# Computed edits to a minibinder against bacterial bL17

The target is the bacterial large ribosomal subunit protein bL17.

Target sequence: MRHRKAGRQFSRNTSHRRAMLRALTANLVAHERIETTEAKAKELRRVAERLITRALRLGPIAYTPHDRLSPEDRVRREAAQRKVGEFLRRFAVVQKDGQEQKIDLLEKVFVDLAVRFNGRPGGYTRIIKLGRRRGDNAPMSLIEFVEGPAAPPRRPTTKKKGAQAGEAEAAEPAASE

Starting binder sequence: YLEKLEKDAKEVYKDLDLEEAKDFIELRKFLYKFFASDAEEEGDEEEQEKIYDEVMELAKDSAKEYIEYYEKNQ

Backbone model:
Amino acid sequence: MRHRKAGRQFSRNTSHRRAMLRALTANLVAHERIETTEAKAKELRRVAERLITRALRLGPIAYTPHDRLSPEDRVRREAAQRKVGEFLRRFAVVQKDGQEQKIDLLEKVFVDLAVRFNGRPGGYTRIIKLGRRRGDNAPMSLIEFVEGPAAPPRRPTTKKKGAQAGEAEAAEPAASE
Amino acid sequence: YLEKLEKDAKEVYKDLDLEEAKDFIELRKFLYKFFASDAEEEGDEEEQEKIYDEVMELAKDSAKEYIEYYEKNQ
Repeated sequence: MRHRKAGRQFSRNTSHRRAMLRALTANLVAHERIETTEAKAKELRRVAERLITRALRLGPIAYTPHDRLSPEDRVRREAAQRKVGEFLRRFAVVQKDGQEQKIDLLEKVFVDLAVRFNGRPGGYTRIIKLGRRRGDNAPMSLIEFVEGPAAPPRRPTTKKKGAQAGEAEAAEPAASE
Repeated sequence: YLEKLEKDAKEVYKDLDLEEAKDFIELRKFLYKFFASDAEEEGDEEEQEKIYDEVMELAKDSAKEYIEYYEKNQ
């Protein structure tokens, strides 16, 4: 549709862009790879890495039985889960092996992905350019979670904690603190 | 930071339709709050500034892509 400006009859006062980003984030966590526009992939990278960093900071508290946590650790877990839950919806349904599966996305972030990326200092996703989509000619990219630490990431020496820009995904190591 | 971000984001999205610009600006404010919450709790102003710059770079990228994409669809 050629003149579909905002197309949605004034958006009805909803935060449409936020809802779309939340949906894309949920799909990324559920499927571990999605295709989207290049700019959205960059946003998703930042969101996903922030989610994983929060899960990594919580660590084993996320999967320790409730009755074995100190009261302080229970509060910490609840706060971390609530922060992530403000952005990421709890459940998604995906097709796997021809069957529907319901995925607990919060559990996936705090347990599955956090365990998988434990010990990795960052760079949990990669973006691959796919060219332009037919129809609307949008520049498309694939964003996906990388594998766990199957091999040590390419790391510069410890002297330049922001200099590990061997991959494009670490293009902002100078953004280190 | 949110007041500054709103002003800067308005400039970034100035060529967009008014309703779309408002939607994008609200997303930028939400993302800044979401990204910077830990740094704010820790009082880390250097990290807050870094996150501000990141959010603004994402805003510029999104504006460029939207304008290019929107114009081709008209």

All structures and all binding effects described here were computed, not measured.

## Phe30Tyr and Asn73His

This design carried Phe30Tyr and Asn73His, and it ranked about level with the starting design, which stayed the best so far. Binder residue 30 is on helix 2, where Phe30 packed against the target's Arg18 and Phe87; Tyr30 kept both contacts. Residue 73 is near the end of helix 3. Asn73 had rested against the target's Asp136, and His73 added a side-chain hydrogen bond to that residue's backbone. Nearby, binder Tyr69 gave up its contacts with Asp136 for packing on Asn137 and Pro139. The likely reading is that tyrosine, being aromatic like phenylalanine, could fill the same role at position 30.

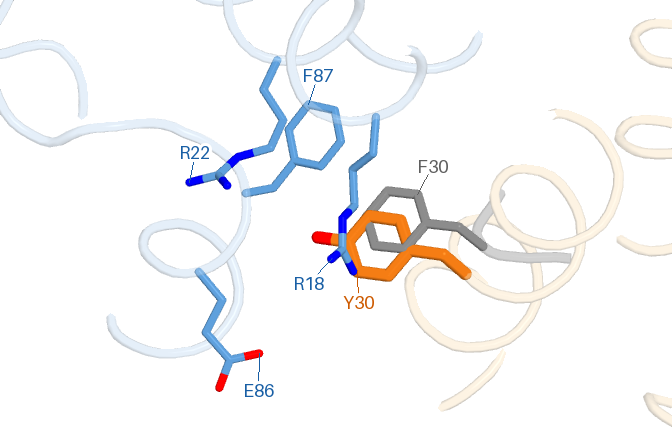
Phe30Tyr, with the old side chain in gray, the new one in orange and target residues Arg18, Arg22, Glu86 and Phe87 in blue. Dashes in these pictures mark polar contacts in a single prediction; the text counts only contacts that most of the models share.

## Asp23Glu and Lys50Glu

The next design combined Asp23Glu on helix 2 with Lys50Glu on helix 3. It ranked lower than the starting design, so neither edit was kept. Asp23 had used its side chain to hydrogen-bond the backbone of the target's His16 and Arg17, while packing on both. Glu23 reached Ser15 as well, but kept only the hydrogen bond to His16. Residue 50 had no lasting target contact before or after. The longer glutamate may have suited this spot less well because it displaced the acid group, though the pairing leaves the cause open.

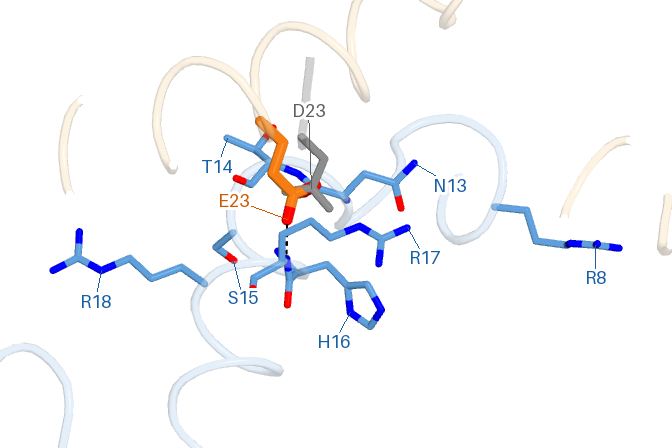
Asp23Glu beside target residues Arg8, Asn13, Thr14, Ser15, His16, Arg17 and Arg18.

## Leu31Asp and Glu46Leu

Here Leu31Asp on helix 2 was joined by Glu46Leu on helix 3. The pair was predicted to destabilize the complex severely, and the starting design remained the best so far. Leu31 had packed on the target's Leu21, whereas Glu46 had made no steady contact. The new model was too uncertain for its contacts to be read. A plausible reason is that aspartate put a charge where a greasy side chain had met a greasy neighbor.

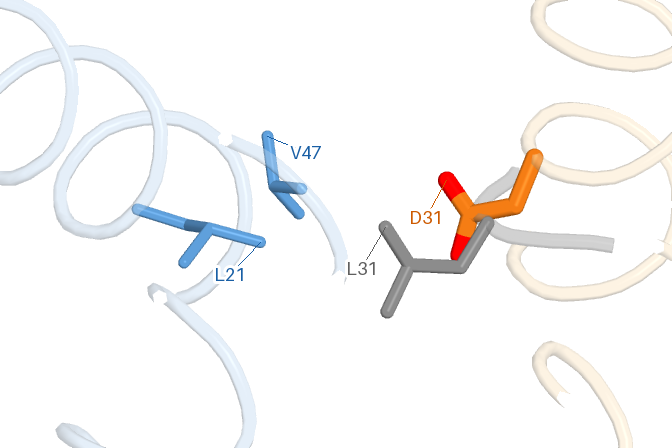
Leu31Asp beside target residues Leu21 and Val47.

## Glu20Lys and Glu68Ala

This design paired Glu20Lys on helix 2 with Glu68Ala on helix 3, and the modelled interaction got much weaker. The starting design was retained. Glu20 had formed a salt bridge with the target's Arg17, and Glu68 had formed one with Arg132. Alanine cannot replace such a bridge, and lysine brings a positive charge towards an arginine, so lost attraction probably contributed. No dependable placement emerged for the new side chains, and the two effects cannot be separated.

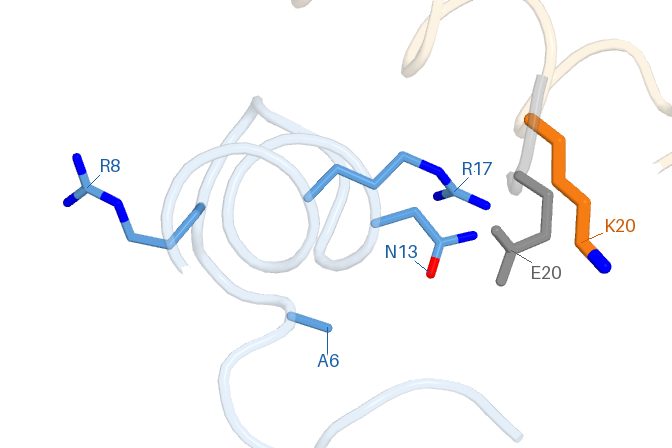
Glu20Lys beside target residues Ala6, Arg8, Asn13 and Arg17.

## Glu65Lys and Glu68Gln

Two neighboring acids on helix 3 changed together, as Glu65Lys and Glu68Gln. The design ranked far lower, and the best design so far was still the starting one. Glu65 had hydrogen-bonded the target's Thr37 and the backbone of Ala39, and had packed on Ala39 and Pro139. Glu68 had bridged to Arg132. Both edits removed negative charge from a side of the target rich in lysine and arginine, which may be why they fared badly as a pair. The predicted pose was too unsure to show what replaced the old contacts.

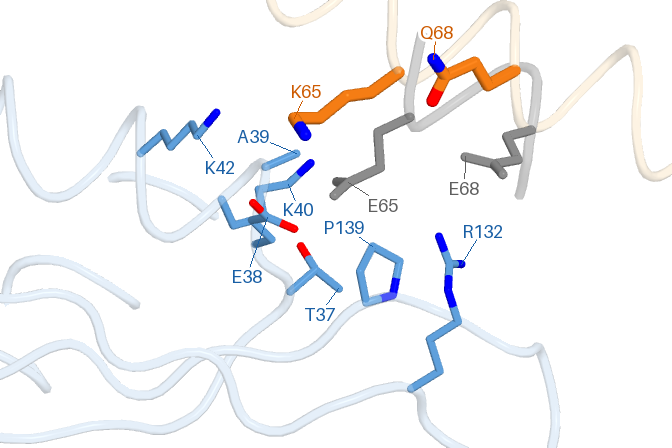
Glu65Lys and Glu68Gln beside target residues Thr37, Glu38, Ala39, Lys40, Lys42, Arg132 and Pro139.

## Phe35Leu and Glu41Leu

With Phe35Leu and Glu41Leu, both on helix 2, the design ranked higher than the starting one. It became the best design so far, and both leucines were carried forward. Phe35 had packed on the target's Arg46, Val47 and Arg50; Leu35 kept the two arginines, and its backbone gained a hydrogen bond to Arg50. Glu41 gave up a salt bridge with Lys83, leaving Leu41 only a glancing contact there. Meanwhile binder Phe34 picked up packing on Val47 and Arg50. The smaller leucine may have made room for Phe34 to settle closer, but the share owed to each edit is unknown.

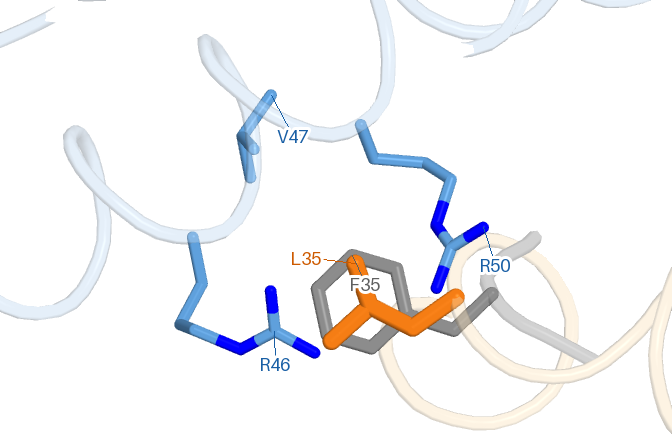
Phe35Leu beside target residues Arg46, Val47 and Arg50.

## Asp23Glu and Leu58Pro

Asp23Glu returned, this time with Leu58Pro on helix 3. The design was expected to hurt binding badly, and the version with Leu35 and Leu41 stayed in place. Asp23 had still been hydrogen-bonding the backbone of the target's His16 and Arg17, and Leu58 had packed on Lys42 and Glu43. Neither replacement had a reliable position in the model. Proline fits poorly inside a helix, so disruption of helix 3 is a reasonable suspicion for the larger drop than Asp23Glu showed in its earlier pairing.

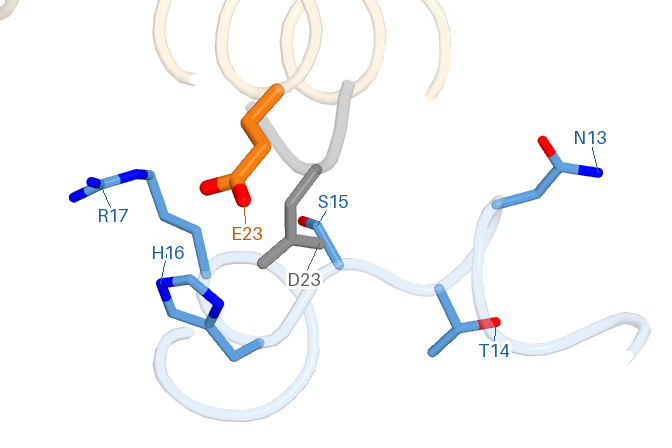
Asp23Glu beside target residues Asn13, Thr14, Ser15, His16 and Arg17.

## Leu31Asp and Glu47Ile

This design tested Leu31Asp again, now alongside Glu47Ile on helix 3. It ranked far lower than the best design so far, which was left unchanged. In that design Leu31 packed on the target's Phe87, and Glu47 held a salt bridge with Arg50. Isoleucine cannot form that bridge, and aspartate is again a poor match for a nonpolar neighbor. With no trustworthy pose, the division of blame stays open, although Leu31Asp has now sat in two heavily weakened designs with different partners.

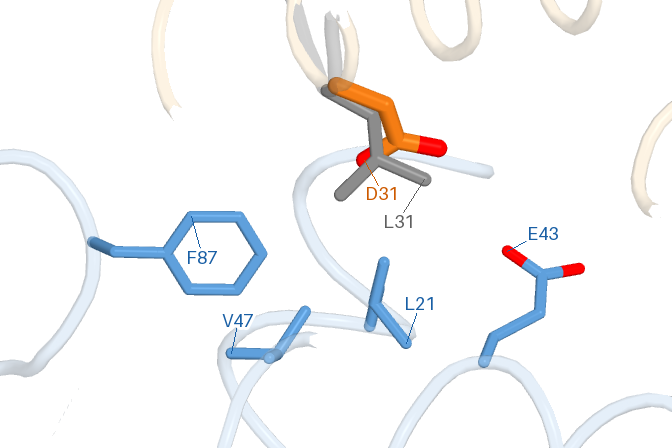
Leu31Asp, laid onto the earlier design's pose, beside target residues Leu21, Glu43, Val47 and Phe87.

## Glu54Pro and Asn73Lys

Glu54Pro and Asn73Lys, both on helix 3, came next, and the modelled interaction weakened plainly. The edits were dropped. Glu54 had formed a salt bridge with the target's Arg46; Pro54 could only pack against it. Residue 73 stayed at the fringe of Asp136 whether asparagine or lysine. Elsewhere, binder Glu42 lost its bridge to Arg57, and Tyr69 lost its packing on Asp136. The missing charge at position 54 probably mattered, though the other edit was present too.

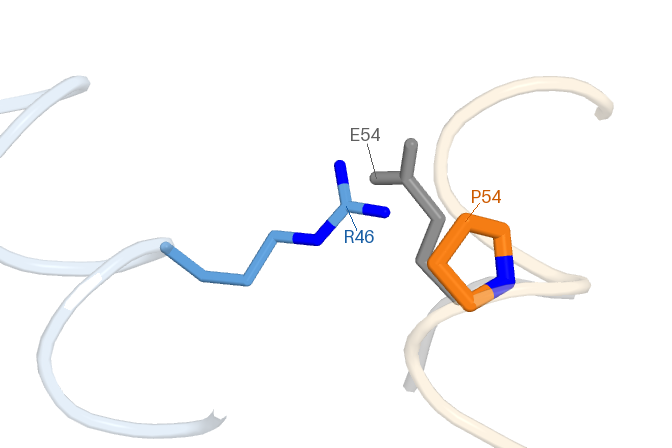
Glu54Pro beside target residue Arg46.

## Leu35Trp and Glu42Tyr

On helix 2, Leu35Trp was combined with Glu42Tyr. This was predicted to destabilize the complex strongly, so Leu35 and Glu42 stayed. Trp35 packed on the target's Val47, Arg50 and Leu51, but lost Arg46 and the backbone hydrogen bond to Arg50. Tyr42 had no steady contact where Glu42 had bridged to Arg57. Binder Phe34 also moved off Val47 and Arg50 and onto Lys83. The bulk of tryptophan may have crowded Phe34, while the lost charge at 42 could have added to the harm.

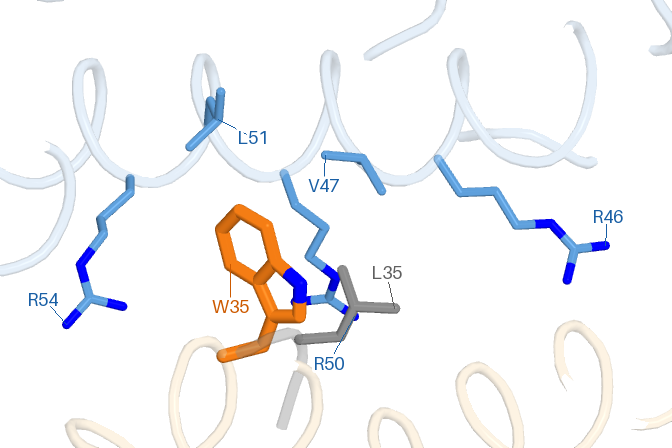
Leu35Trp beside target residues Arg46, Val47, Arg50, Leu51 and Arg54.

## Arg28Met and Ser37Ala

Arg28Met and Ser37Ala, again on helix 2, gave a design that ranked higher. Both edits were carried forward in the new best design so far. On paper they cost contacts: Arg28 lost its salt bridge with the target's Glu43, and Ser37 its hydrogen bond to Arg54. Met28 and Ala37 made only slight contacts in their place. The contacts alone do not explain the gain. One possibility is that removing a positive charge suited a target surface already crowded with them, but Ser37Ala may have contributed as well.

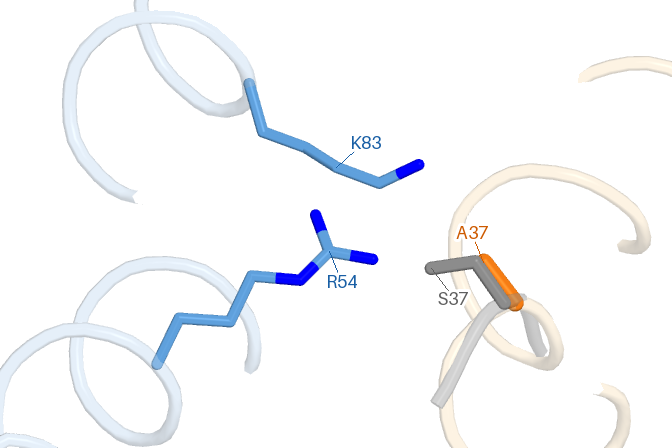
Ser37Ala beside target residues Arg54 and Lys83.

## Glu20Asp and Phe34Gln

This design brought together Glu20Asp and Phe34Gln on helix 2, and it ranked far lower. The best design so far did not change. Glu20 had bridged to the target's Arg17. Phe34 had packed on Val47, Arg50, Leu51 and Arg54, with its backbone hydrogen-bonded to Arg54. Glutamine is polar and lacks an aromatic ring, so it was probably a weak substitute in that pocket. Aspartate kept the charge at 20 on a shorter side chain, but the uncertain pose does not show whether the bridge survived.

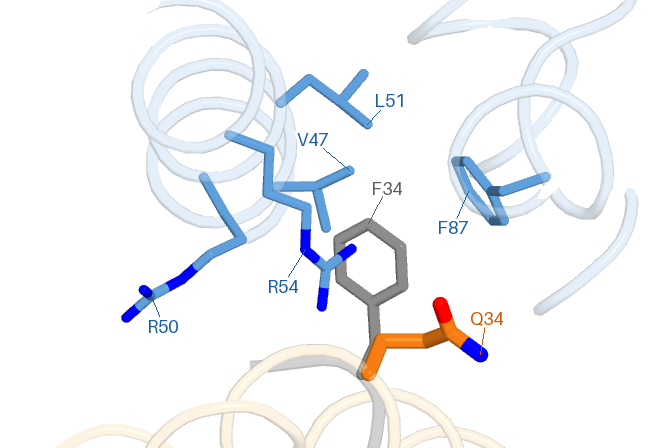
Phe34Gln, laid onto the earlier design's pose, beside target residues Val47, Arg50, Leu51, Arg54 and Phe87.

## Phe24Tyr and Glu65Asp

Phe24Tyr on helix 2 and Glu65Asp on helix 3 were expected to hurt binding greatly, and neither was kept. Tyr24 still packed on the target's Arg17 and even added a hydrogen bond to it. Asp65, by contrast, touched only Ala39; the hydrogen bonds Glu65 had made to Thr37 and to the backbone of Glu38 and Ala39 were gone, as was its packing on Pro139. The shorter aspartate probably could not reach them, which makes Glu65Asp the likelier source of the loss, though not a proven one.

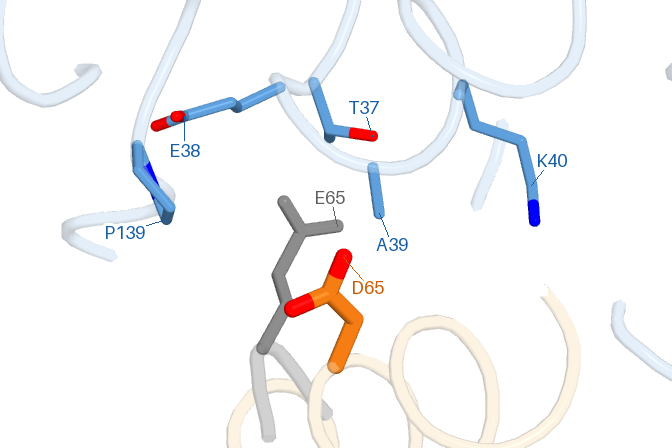
Glu65Asp beside target residues Thr37, Glu38, Ala39, Lys40 and Pro139.

## Phe30Tyr and Phe34Trp

Phe30Tyr appeared again, now with Phe34Trp one helical turn along. The modelled interaction got stronger, and both edits entered the best design so far. Tyr30 kept its packing on the target's Arg18 and Phe87 and gained a side-chain hydrogen bond to the backbone of Glu86. Trp34 held on to Val47, Arg50 and Leu51, reached Lys83, Glu86 and Phe87, and hydrogen-bonded the backbone of Lys83. Tryptophan's larger aromatic surface, with its polar NH, plausibly accounts for much of this, since Phe30Tyr had made little difference in its earlier pairing.

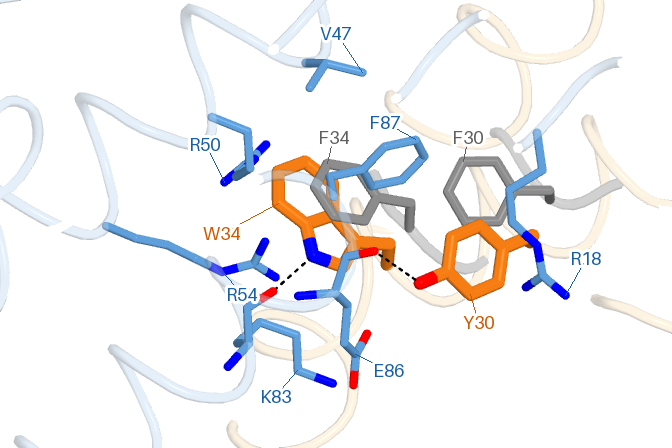
Phe34Trp and Phe30Tyr beside target residues Arg18, Val47, Arg50, Arg54, Lys83, Glu86 and Phe87.

## Glu19Gln and Asp38Tyr

Glu19Gln and Asp38Tyr changed the two ends of helix 2's contact face. The design ranked far lower, leaving the best design so far intact. Glu19 had only brushed the target's Ser11, while Asp38 had bridged to both Arg54 and Arg57. Tyrosine carries no negative charge to hold those arginines, which is the likelier problem, but the model gave no firm pose to confirm it.

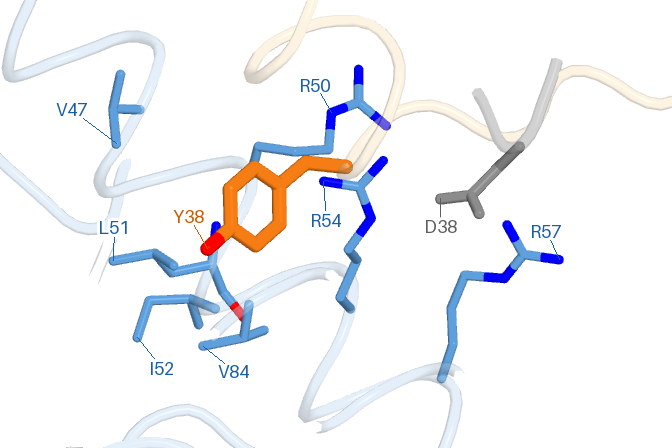
Asp38Tyr, laid onto the earlier design's pose, beside target residues Val47, Arg50, Leu51, Ile52, Arg54, Arg57 and Val84.

## Trp34Val and Tyr66Gln

Trp34Val on helix 2 was paired with Tyr66Gln on helix 3, and the complex was predicted to be much less stable. Both edits were rejected. Trp34 had spanned the target from Val47 to Phe87, and Tyr66 had packed on Arg17. Each replacement removed an aromatic ring, and valine is far smaller than tryptophan, so lost packing is a fair explanation. The new contacts could not be read with confidence.

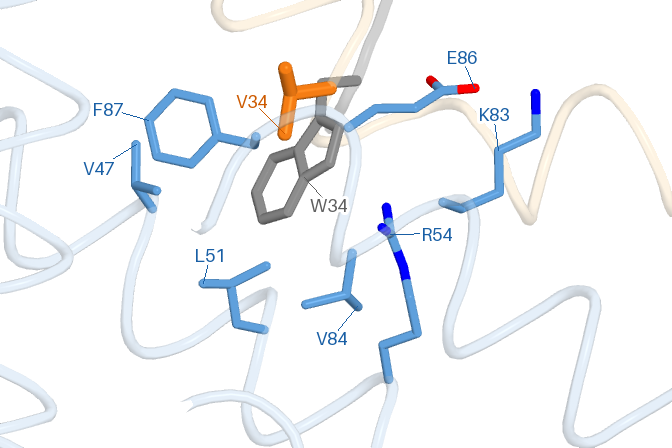
Trp34Val beside target residues Val47, Leu51, Arg54, Lys83, Val84, Glu86 and Phe87.

## The overall best design

The overall best was the design that gained Tyr30 and Trp34, on top of Leu35, Leu41, Met28 and Ala37. It ranked far higher than the starting design, with a confidently modelled interface.

Best binder sequence: YLEKLEKDAKEVYKDLDLEEAKDFIELMKYLYKWLAADAELEGDEEEQEKIYDEVMELAKDSAKEYIEYYEKNQ

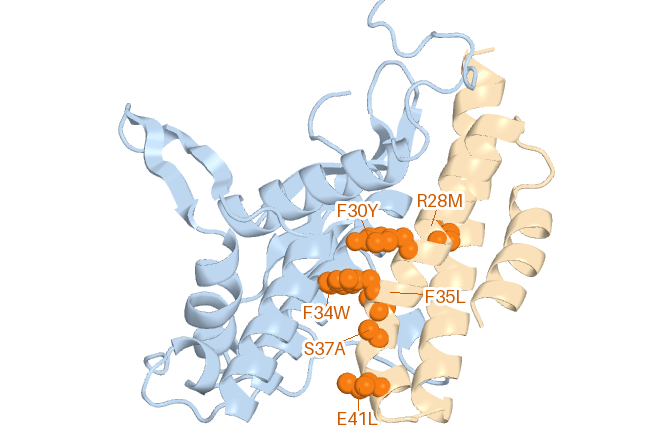
The whole complex, with the target in pale blue, the binder in pale orange and the side chains that differ from the starting design as orange spheres.

## What this target wants from a binder

The predictions favor a nonpolar, largely aromatic strip on helix 2, flanked by acids. Position 34 carries the broadest contact and favors a large aromatic: tryptophan was in a stronger design, while glutamine and valine were each in much weaker ones. Position 30 accepts phenylalanine or tyrosine. Position 31 favors leucine, and aspartate there is best avoided. Position 35 seems to prefer leucine to tryptophan, though the evidence is shared with other edits.

Around that strip, the target's many arginines and lysines favor well-placed acids. Glu20, Asp38 and Glu42 on helix 2, and Glu47 and Glu54 on helix 3, all pair with arginines, and designs that replaced them ranked lower, always with a second edit present. Length seems to matter too: Asp23 and Glu65 both did worse when swapped for the other acid. Yet not every charged contact is worth keeping, since Glu41Leu and Arg28Met both came in stronger designs. Finally, the predictions favor keeping proline out of helix 3 and leaving Leu58 and Tyr66 in place, with the caveat that no edit was ever tested alone.